# Editing a minibinder against PilT

The target is the bacterial twitching motility protein PilT.

Target sequence: MRLLVDSHVLLWWLEGGPGLSPAAFEAMADGANELFLSAASVWELSIKQSVGKLRVDVDLRAHAGEQGFTELPVTGAHASVVRDLPFHHKDPFDRMLVAQARVEGLTLVTADPALRAYDVAILPATG

Starting binder: DEEKERELDIRALKRILAFARMLRQSLKKGTANKEYARVTLKRLMFLARRLYKKNKDNPKIRELFKELVEIFKEIIELLQ

Predicted starting complex, target first:
């Protein structure tokens, strides 16, 4: 599988938070699965750090790189797809991840059940 | 084939090692939830042992596993 993680899943994976199901953990640990981190998620987390809503003592990009995550840039093609997405959710970061998953053929790893309304492959992060 | 399968197993063990290093650091800083860390340590040990048994003849896997065992010992001490 080619796995695109959302920002919550990244934090749970890197900081050891409570969130990941055994199945999601094993999928992300499996060397046969590719791991992707979107620049949109880096941006989202950077905003939260800059306004004091998130305190993380580690360099998230460096740690993700050590674990074999491929950083996925946001392209004009990704951004253009967002225009045509149904309004199931209004969070621009989540909408970008859905667009990227469609364009790049990725499976989105997320705990947000509302994203299942989109026509993309989902691996539930919880439950 | 067999070479590709070994490369994927090495990649998996490297991910486990990176995760274990990060868990150790979070415990040293006091930012990790100890109950989550205990559950996670058990999962990491199970996955790492399975990879080791599958690849006993691979010197790279033995070297990575040796380092990983030392990190696991440190995590156990931090969880006391």
């Amino acid at each position: 599988m080619r796995l695109l993680v959302d920002s919550h899943v990244l934090l749970w994976w890197l900081e050891g938070g409570p969130g990941l199901s055994p199945a999601a953990f094993e999928a992300m640990a499996d060397g046969a699965n590719e791991l992707f981190l979107s620049a949109a998620s880096v941006w989202e987390l950077s905003i939260k750090q800059s306004v004091g809503k998130l305190r993380v003592d580690v360099d998230l990009r460096a740690h993700a790189g050590e674990q074999g995550f491929t950083e996925l840039p946001v392209t004009g093609a990704h951004a253009s797809v967002v225009r045509d997405l149904p309004f199931h959710h209004k969070d621009p970061f989540d909408r970008m991840l859905v667009a990227q998953a469609r364009v790049e053929g990725l499976t989105l790893v997320t705990a947000d059940p509302a994203l299942r309304a989109y026509d993309v492959a989902i691996l539930p992060a919880t439950g | 084939d067999e070479e590709k399968e070994r490369e994927l197993d090495i990649r998996a063990l490297k991910r486990i090692l990176a995760f274990a290093r990060m868990l150790r650091q979070s415990l040293k800083k006091g930012t990790a939830n100890k109950e989550y860390a205990r559950v996670t340590l058990k999962r990491l040990m199970f996955l790492a042992r399975r990879l080791y048994k599958k690849n006993k003849d691979n010197p790279k896997i033995r070297e990575l596993f040796k380092e990983l065992v030392e990190i696991f010992k440190e995590i156990i001490e931090l969880l006391q």

Every complex described here is a model, and every binding outcome is a prediction drawn from those models.

## Positions 19 and 15 on the first helix

Step 1 is F19L, in the binder's first helix, where the phenylalanine lies against target W13, G16 and F25. Predicted binding is far stronger, and this becomes the working design. Leucine keeps W13 and F25 and trades G16 for Q67, while binder M22 reaches target H63 and binder T40 hydrogen-bonds to the target's G16 backbone. A smaller side chain probably lets both helices settle more comfortably.

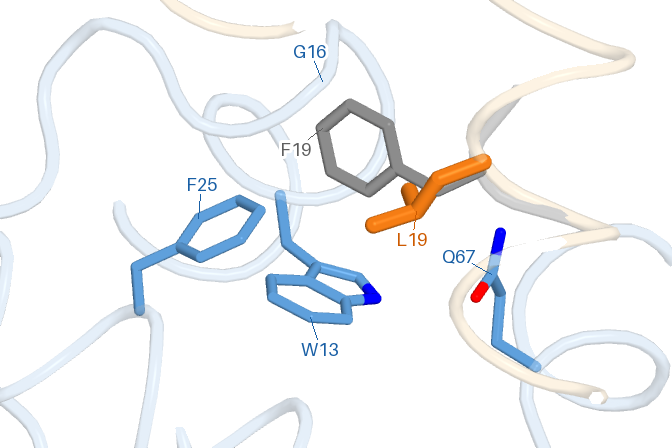
F19L beside target W13, G16, F25 and Q67, with the old side chain gray, the new one orange and the target's residues blue. Dashes in these pictures mark polar contacts in a single prediction; a bond that most other predictions lack is treated as absent in the text.

Step 2, R15Y, replaces a binder arginine that hydrogen-bonds to the backbone of target M28, D30 and N33. Computed binding drops sharply, and the binder can no longer be placed reliably. Arginine can donate to several backbone carbonyls at once, which tyrosine's lone hydroxyl is unlikely to match.

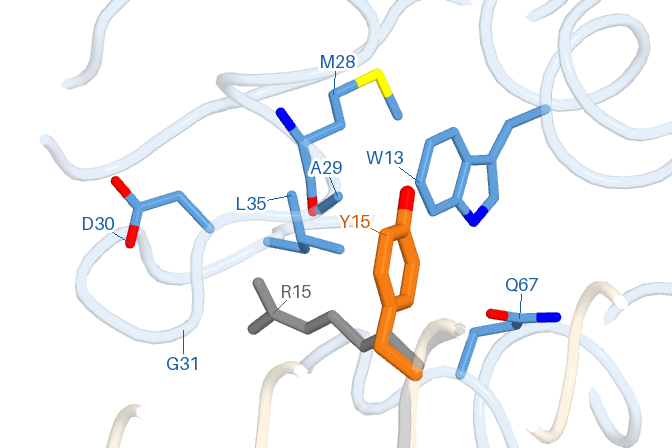
R15Y, laid onto the earlier pose, near target M28, A29, D30 and L35.

## Where the two helices meet the target

Step 3 is L19V+T40P. Binder L19 touches target W13, F25 and Q67, and T40, on the second helix, bonds to target G16. The pair ranks about the same and is not kept. Valine touches W13 and G16, and proline stays against G16 without the hydrogen bond, suggesting that this bond is dispensable.

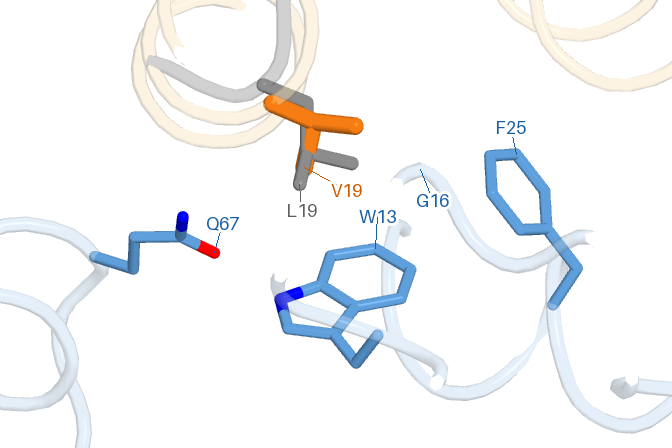
L19V with target W13, G16, F25 and Q67.

In step 4, L47N+R50K, the binder's leucine rests on target F25 and E26, and its arginine forms a salt bridge with E26. The modelled interface deteriorates. Asparagine only grazes those residues, and lysine, despite its charge, makes no lasting contact. Either loss could be responsible.

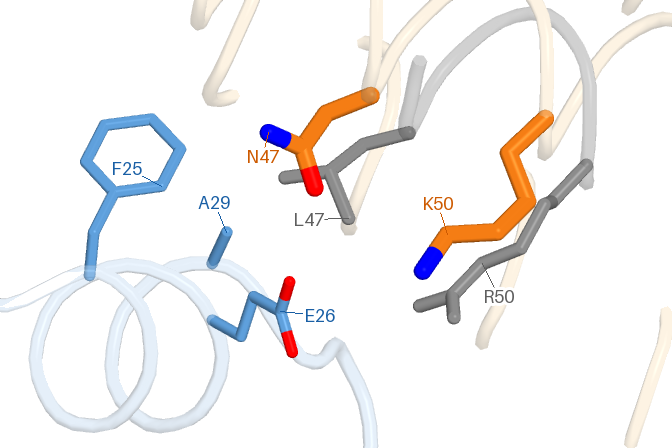
L47N+R50K near target F25, E26 and A29.

Step 5, A18F+L19Y, puts rings in place of binder A18, which brushes target E66 and Q67, and L19, which meets W13, F25 and Q67. It ranks far worse. Both rings find contacts, but the binder shifts, losing its hold on target H63 through M22 and on G16 through T40. The combined bulk may be too much.

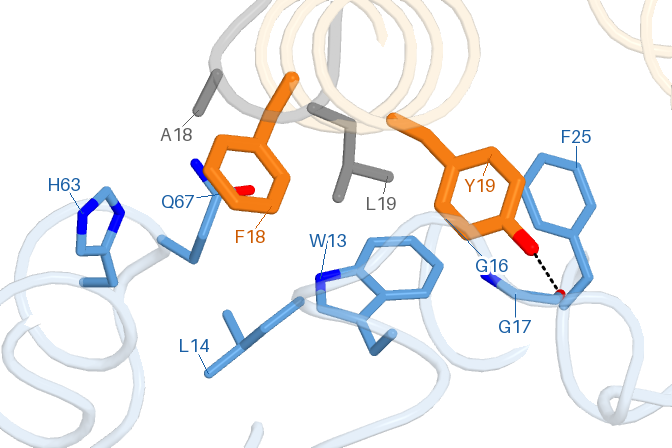
A18F+L19Y among target W13, L14, G16, F25 and Q67.

Step 6 is R43Q, on the second helix. This arginine hydrogen-bonds to the backbone of target G17 and L20 and leans on F25. Predicted binding is weaker. Glutamine retains F25 but neither bond, probably because it lacks arginine's reach.

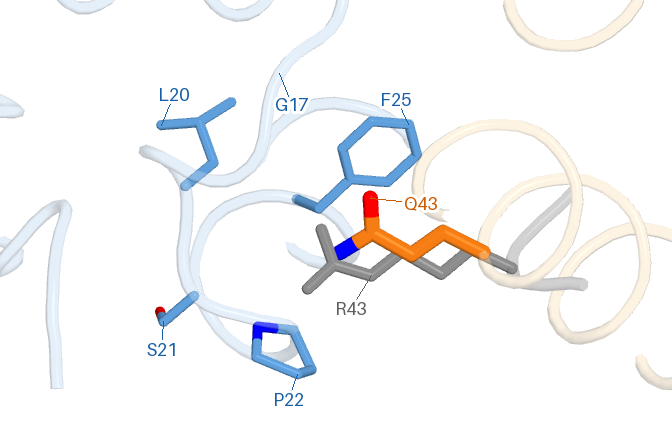
R43Q with target G17, L20 and F25.

Step 7 tries L19W alone, replacing the binder leucine that touches target W13, F25 and Q67. The edit is predicted to destabilize the complex. Tryptophan contacts only W13, and binder R43 loses its bond to target G17. As in step 1, a large ring seems a poor fit here.

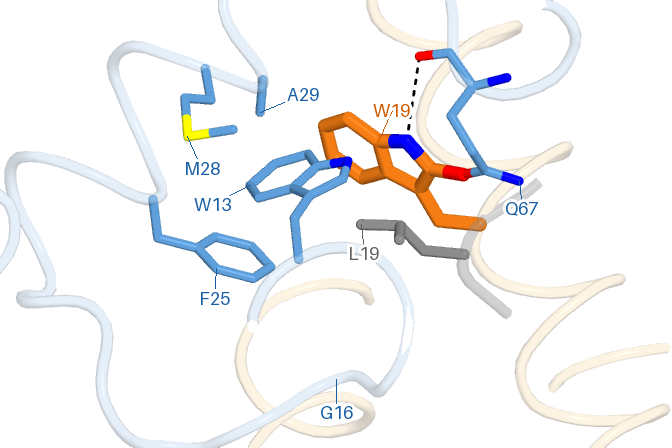
L19W beside target W13, F25 and Q67.

Step 8 is M22S+R43F. Binder M22 lies against target L14 and H63, while R43 bonds to the G17 and L20 backbone. Computed binding falls steeply. Serine hydrogen-bonds to L14 and H63 but gives up methionine's packing, and phenylalanine meets P22 and F25 with no donor for the backbone. Given step 6, losing the arginine probably contributes.

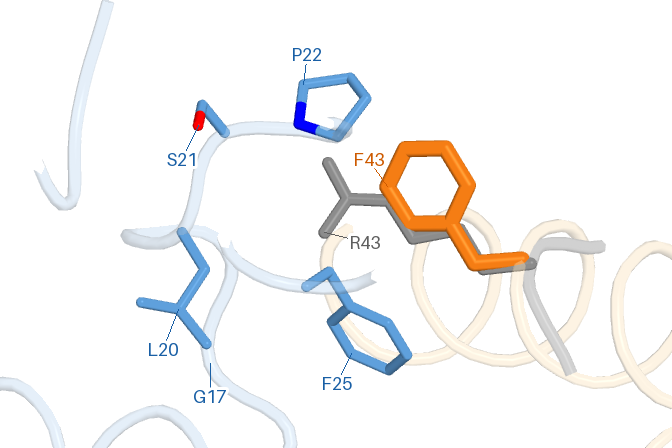
R43F near target G17, L20, P22 and F25.

## Around target residues 13 to 18

Step 9, L19N+M22H, puts polar side chains where binder L19 touches target W13, F25 and Q67 and M22 touches L14 and H63. The modelled interface improves, and the working design takes both edits. Asparagine bonds to the W13 backbone. Histidine bonds to the L14 backbone, E15 and H63, and also nestles against V58. Combining hydrogen bonds with packing is a plausible advantage, though neither edit is tested alone.

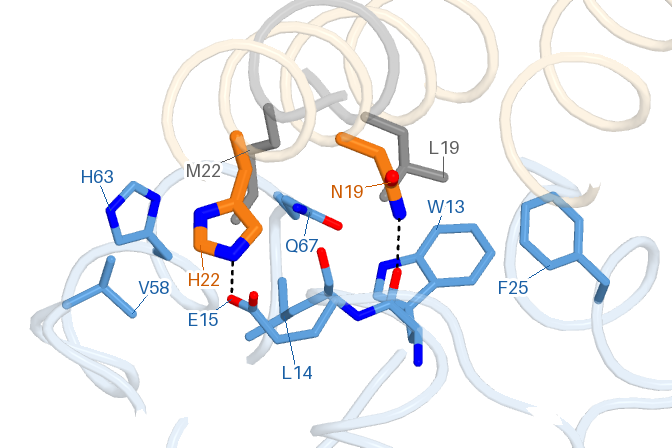
L19N+M22H with target W13, L14, E15, V58 and H63.

Step 10 is Y36E+L44Q, both on the second helix. Binder Y36 covers target G16, G17 and P18, and L44 rests on F25. Predicted binding is much weaker. Glutamate reaches only P18, glutamine merely skims G16 and F25, and binder H22 loses its bond to target E15. These largely nonpolar patches probably prefer the original side chains.

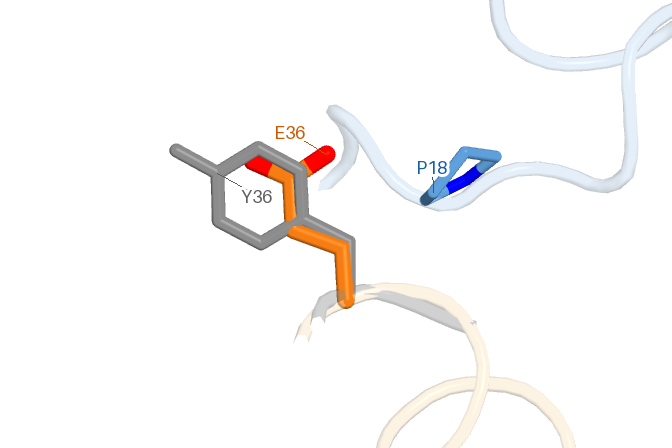
Y36E beside target P18, with the old binder laid onto the new pose.

Step 11, N19V+H22N, revisits the binder residues that bond to target W13 and to L14, E15 and H63. The result ranks worse. Valine touches W13, G16 and F25, but its side chain cannot hydrogen-bond. Asparagine still bonds to L14 and H63 but misses E15 and V58. Binder Y36 also lets go of target G16 and G17, so the cost may be spread across several sites.

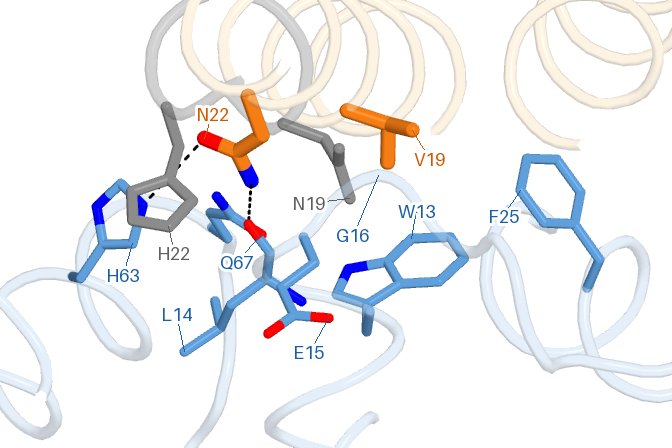
N19V+H22N among target W13, L14, E15, F25 and H63.

Step 12 is A12M+Y36L. Binder A12 sits lightly by target A29, D30 and G31, and Y36 spans G16 to P18. Computed binding goes down a long way, although methionine now presses against A29 and D30 and leucine keeps G17 and P18. A flat ring may suit this glycine-rich loop better, or methionine may be crowded; the contacts do not settle it.

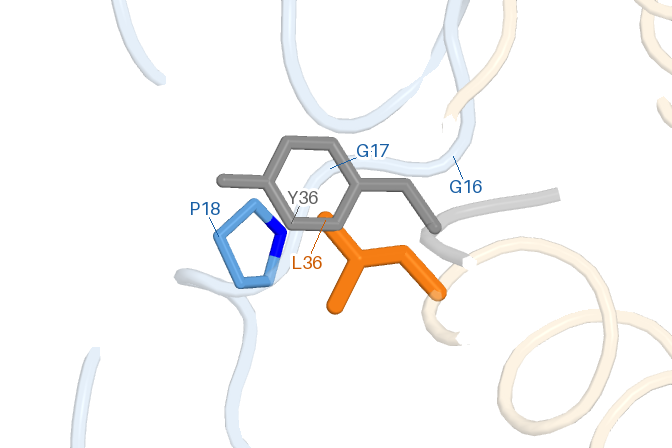
Y36L with target G16, G17 and P18.

## The first helix and the loop around target G31

In step 13, R11L, the binder's arginine both lies against target G31 and hydrogen-bonds to its backbone. The edit is predicted to destabilize the complex greatly. Leucine preserves the touch but not the bond, which suggests that this loop needs a donor, and perhaps a positive charge.

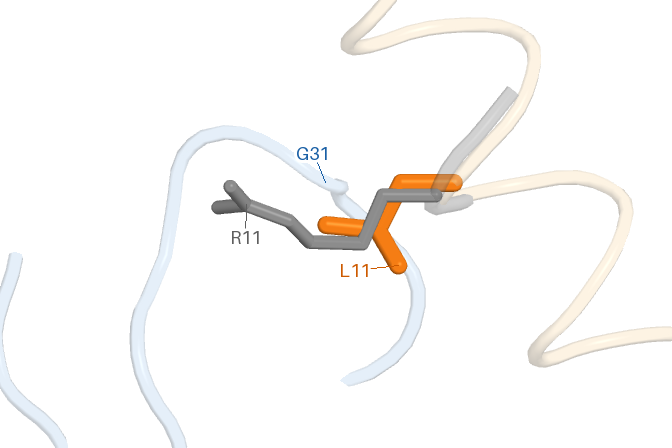
R11L next to target G31.

Step 14 is R15S+S26W. Binder R15 now bonds to the backbone of target M28, D30, N33 and Q67, and S26 bonds to target E15. It ranks far worse, with no dependable binding position. Serine is probably too short to replace the arginine, in line with step 2, though the bulky tryptophan may also interfere.

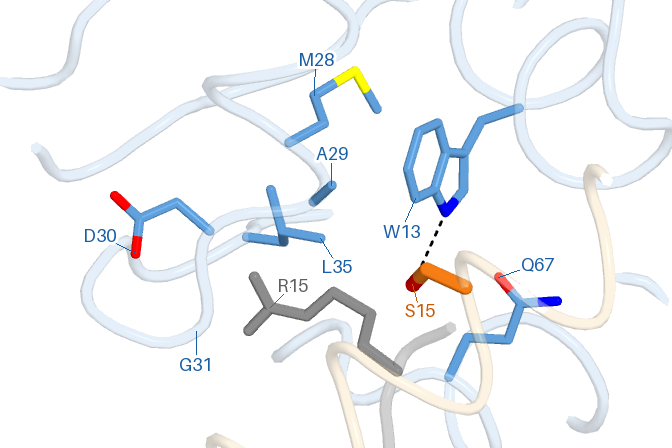
R15S near target W13, M28, D30, L35 and Q67.

Step 15, A12V+H22Y, enlarges both binder A12, loosely beside target A29 to G31, and H22, lodged among L14, E15, V58 and H63. The modelled interface deteriorates badly, and the binder's placement becomes uncertain. Tyrosine may not fit the histidine's niche, or valine may crowd the loop.

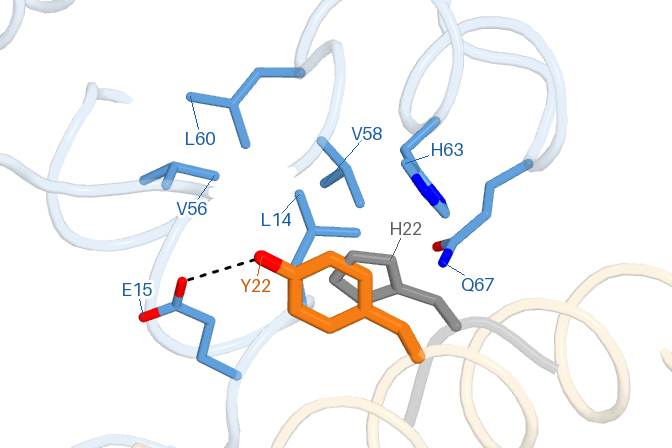
H22Y near target L14, E15, V58 and H63.

## Positions with little target contact

Step 16 is M45I, at a second-helix position that makes no consistent contact with the target. Predicted binding is essentially unchanged, and methionine stays. Isoleucine does not engage the target either, which likely explains the indifference.

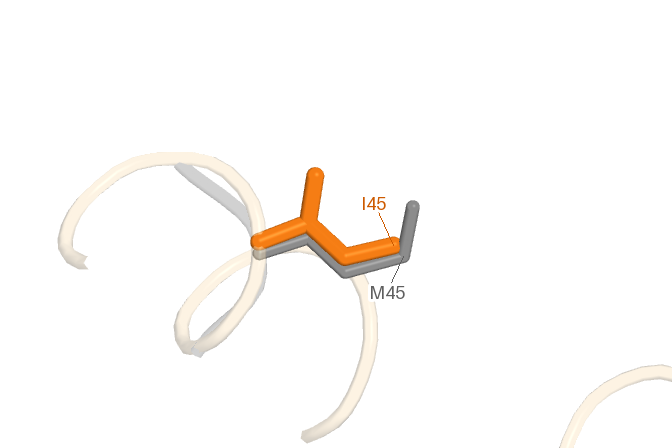
M45I, with no target residue close enough to draw.

Step 17 is A12S+Q25E. Binder A12 grazes target A29, D30 and G31, and Q25 grazes H63. Computed binding goes up, and both edits join the working design. Serine adds a hydrogen bond to the G31 backbone with little extra bulk, while glutamate makes no persistent contact. That bond is the likelier explanation, but the edits are not separated.

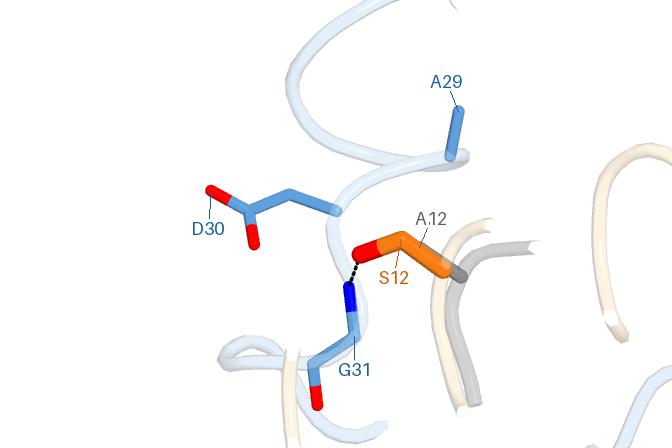
A12S beside target A29, D30 and G31.

## The whole interface

The best design overall is the one from step 17, carrying A12S+F19N+H22 in place of M22+Q25E, that is, A12S+F19N+M22H+Q25E relative to the start. Its predicted binding is far stronger than the starting binder's, and its interface is modelled with confidence.

Final binder: DEEKERELDIRSLKRILANARHLRESLKKGTANKEYARVTLKRLMFLARRLYKKNKDNPKIRELFKELVEIFKEIIELLQ

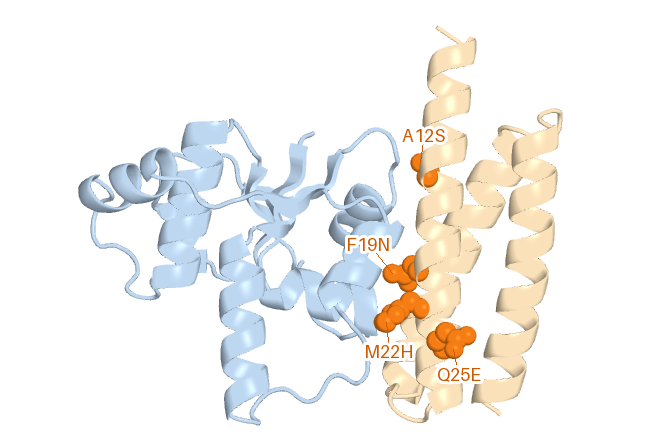
The final complex, with the target pale blue, the binder pale orange and side chains that differ from the start as orange spheres.

The predictions favor a binder that hydrogen-bonds to this target's exposed backbone. Arginines do much of that work: binder R11 at target G31, R15 at M28, D30 and N33, and R43 at L20. Every variant replacing one of them ranks worse.

Elsewhere on the first helix, they favor a modest side chain at position 19, either leucine or asparagine paired with histidine at 22. That histidine both packs and hydrogen-bonds among target L14, E15, V58 and H63. Position 12 appears to suit something small, such as serine.

On the second helix, the favored designs keep Y36 over target G16 to P18, leucines at 44 and 47 against F25, and R50 paired with E26, though the evidence comes from combined edits. The predictions argue against large rings at 19, against losing the arginines' backbone bonds and, less certainly, against bulk at 12 or polar replacements for those leucines.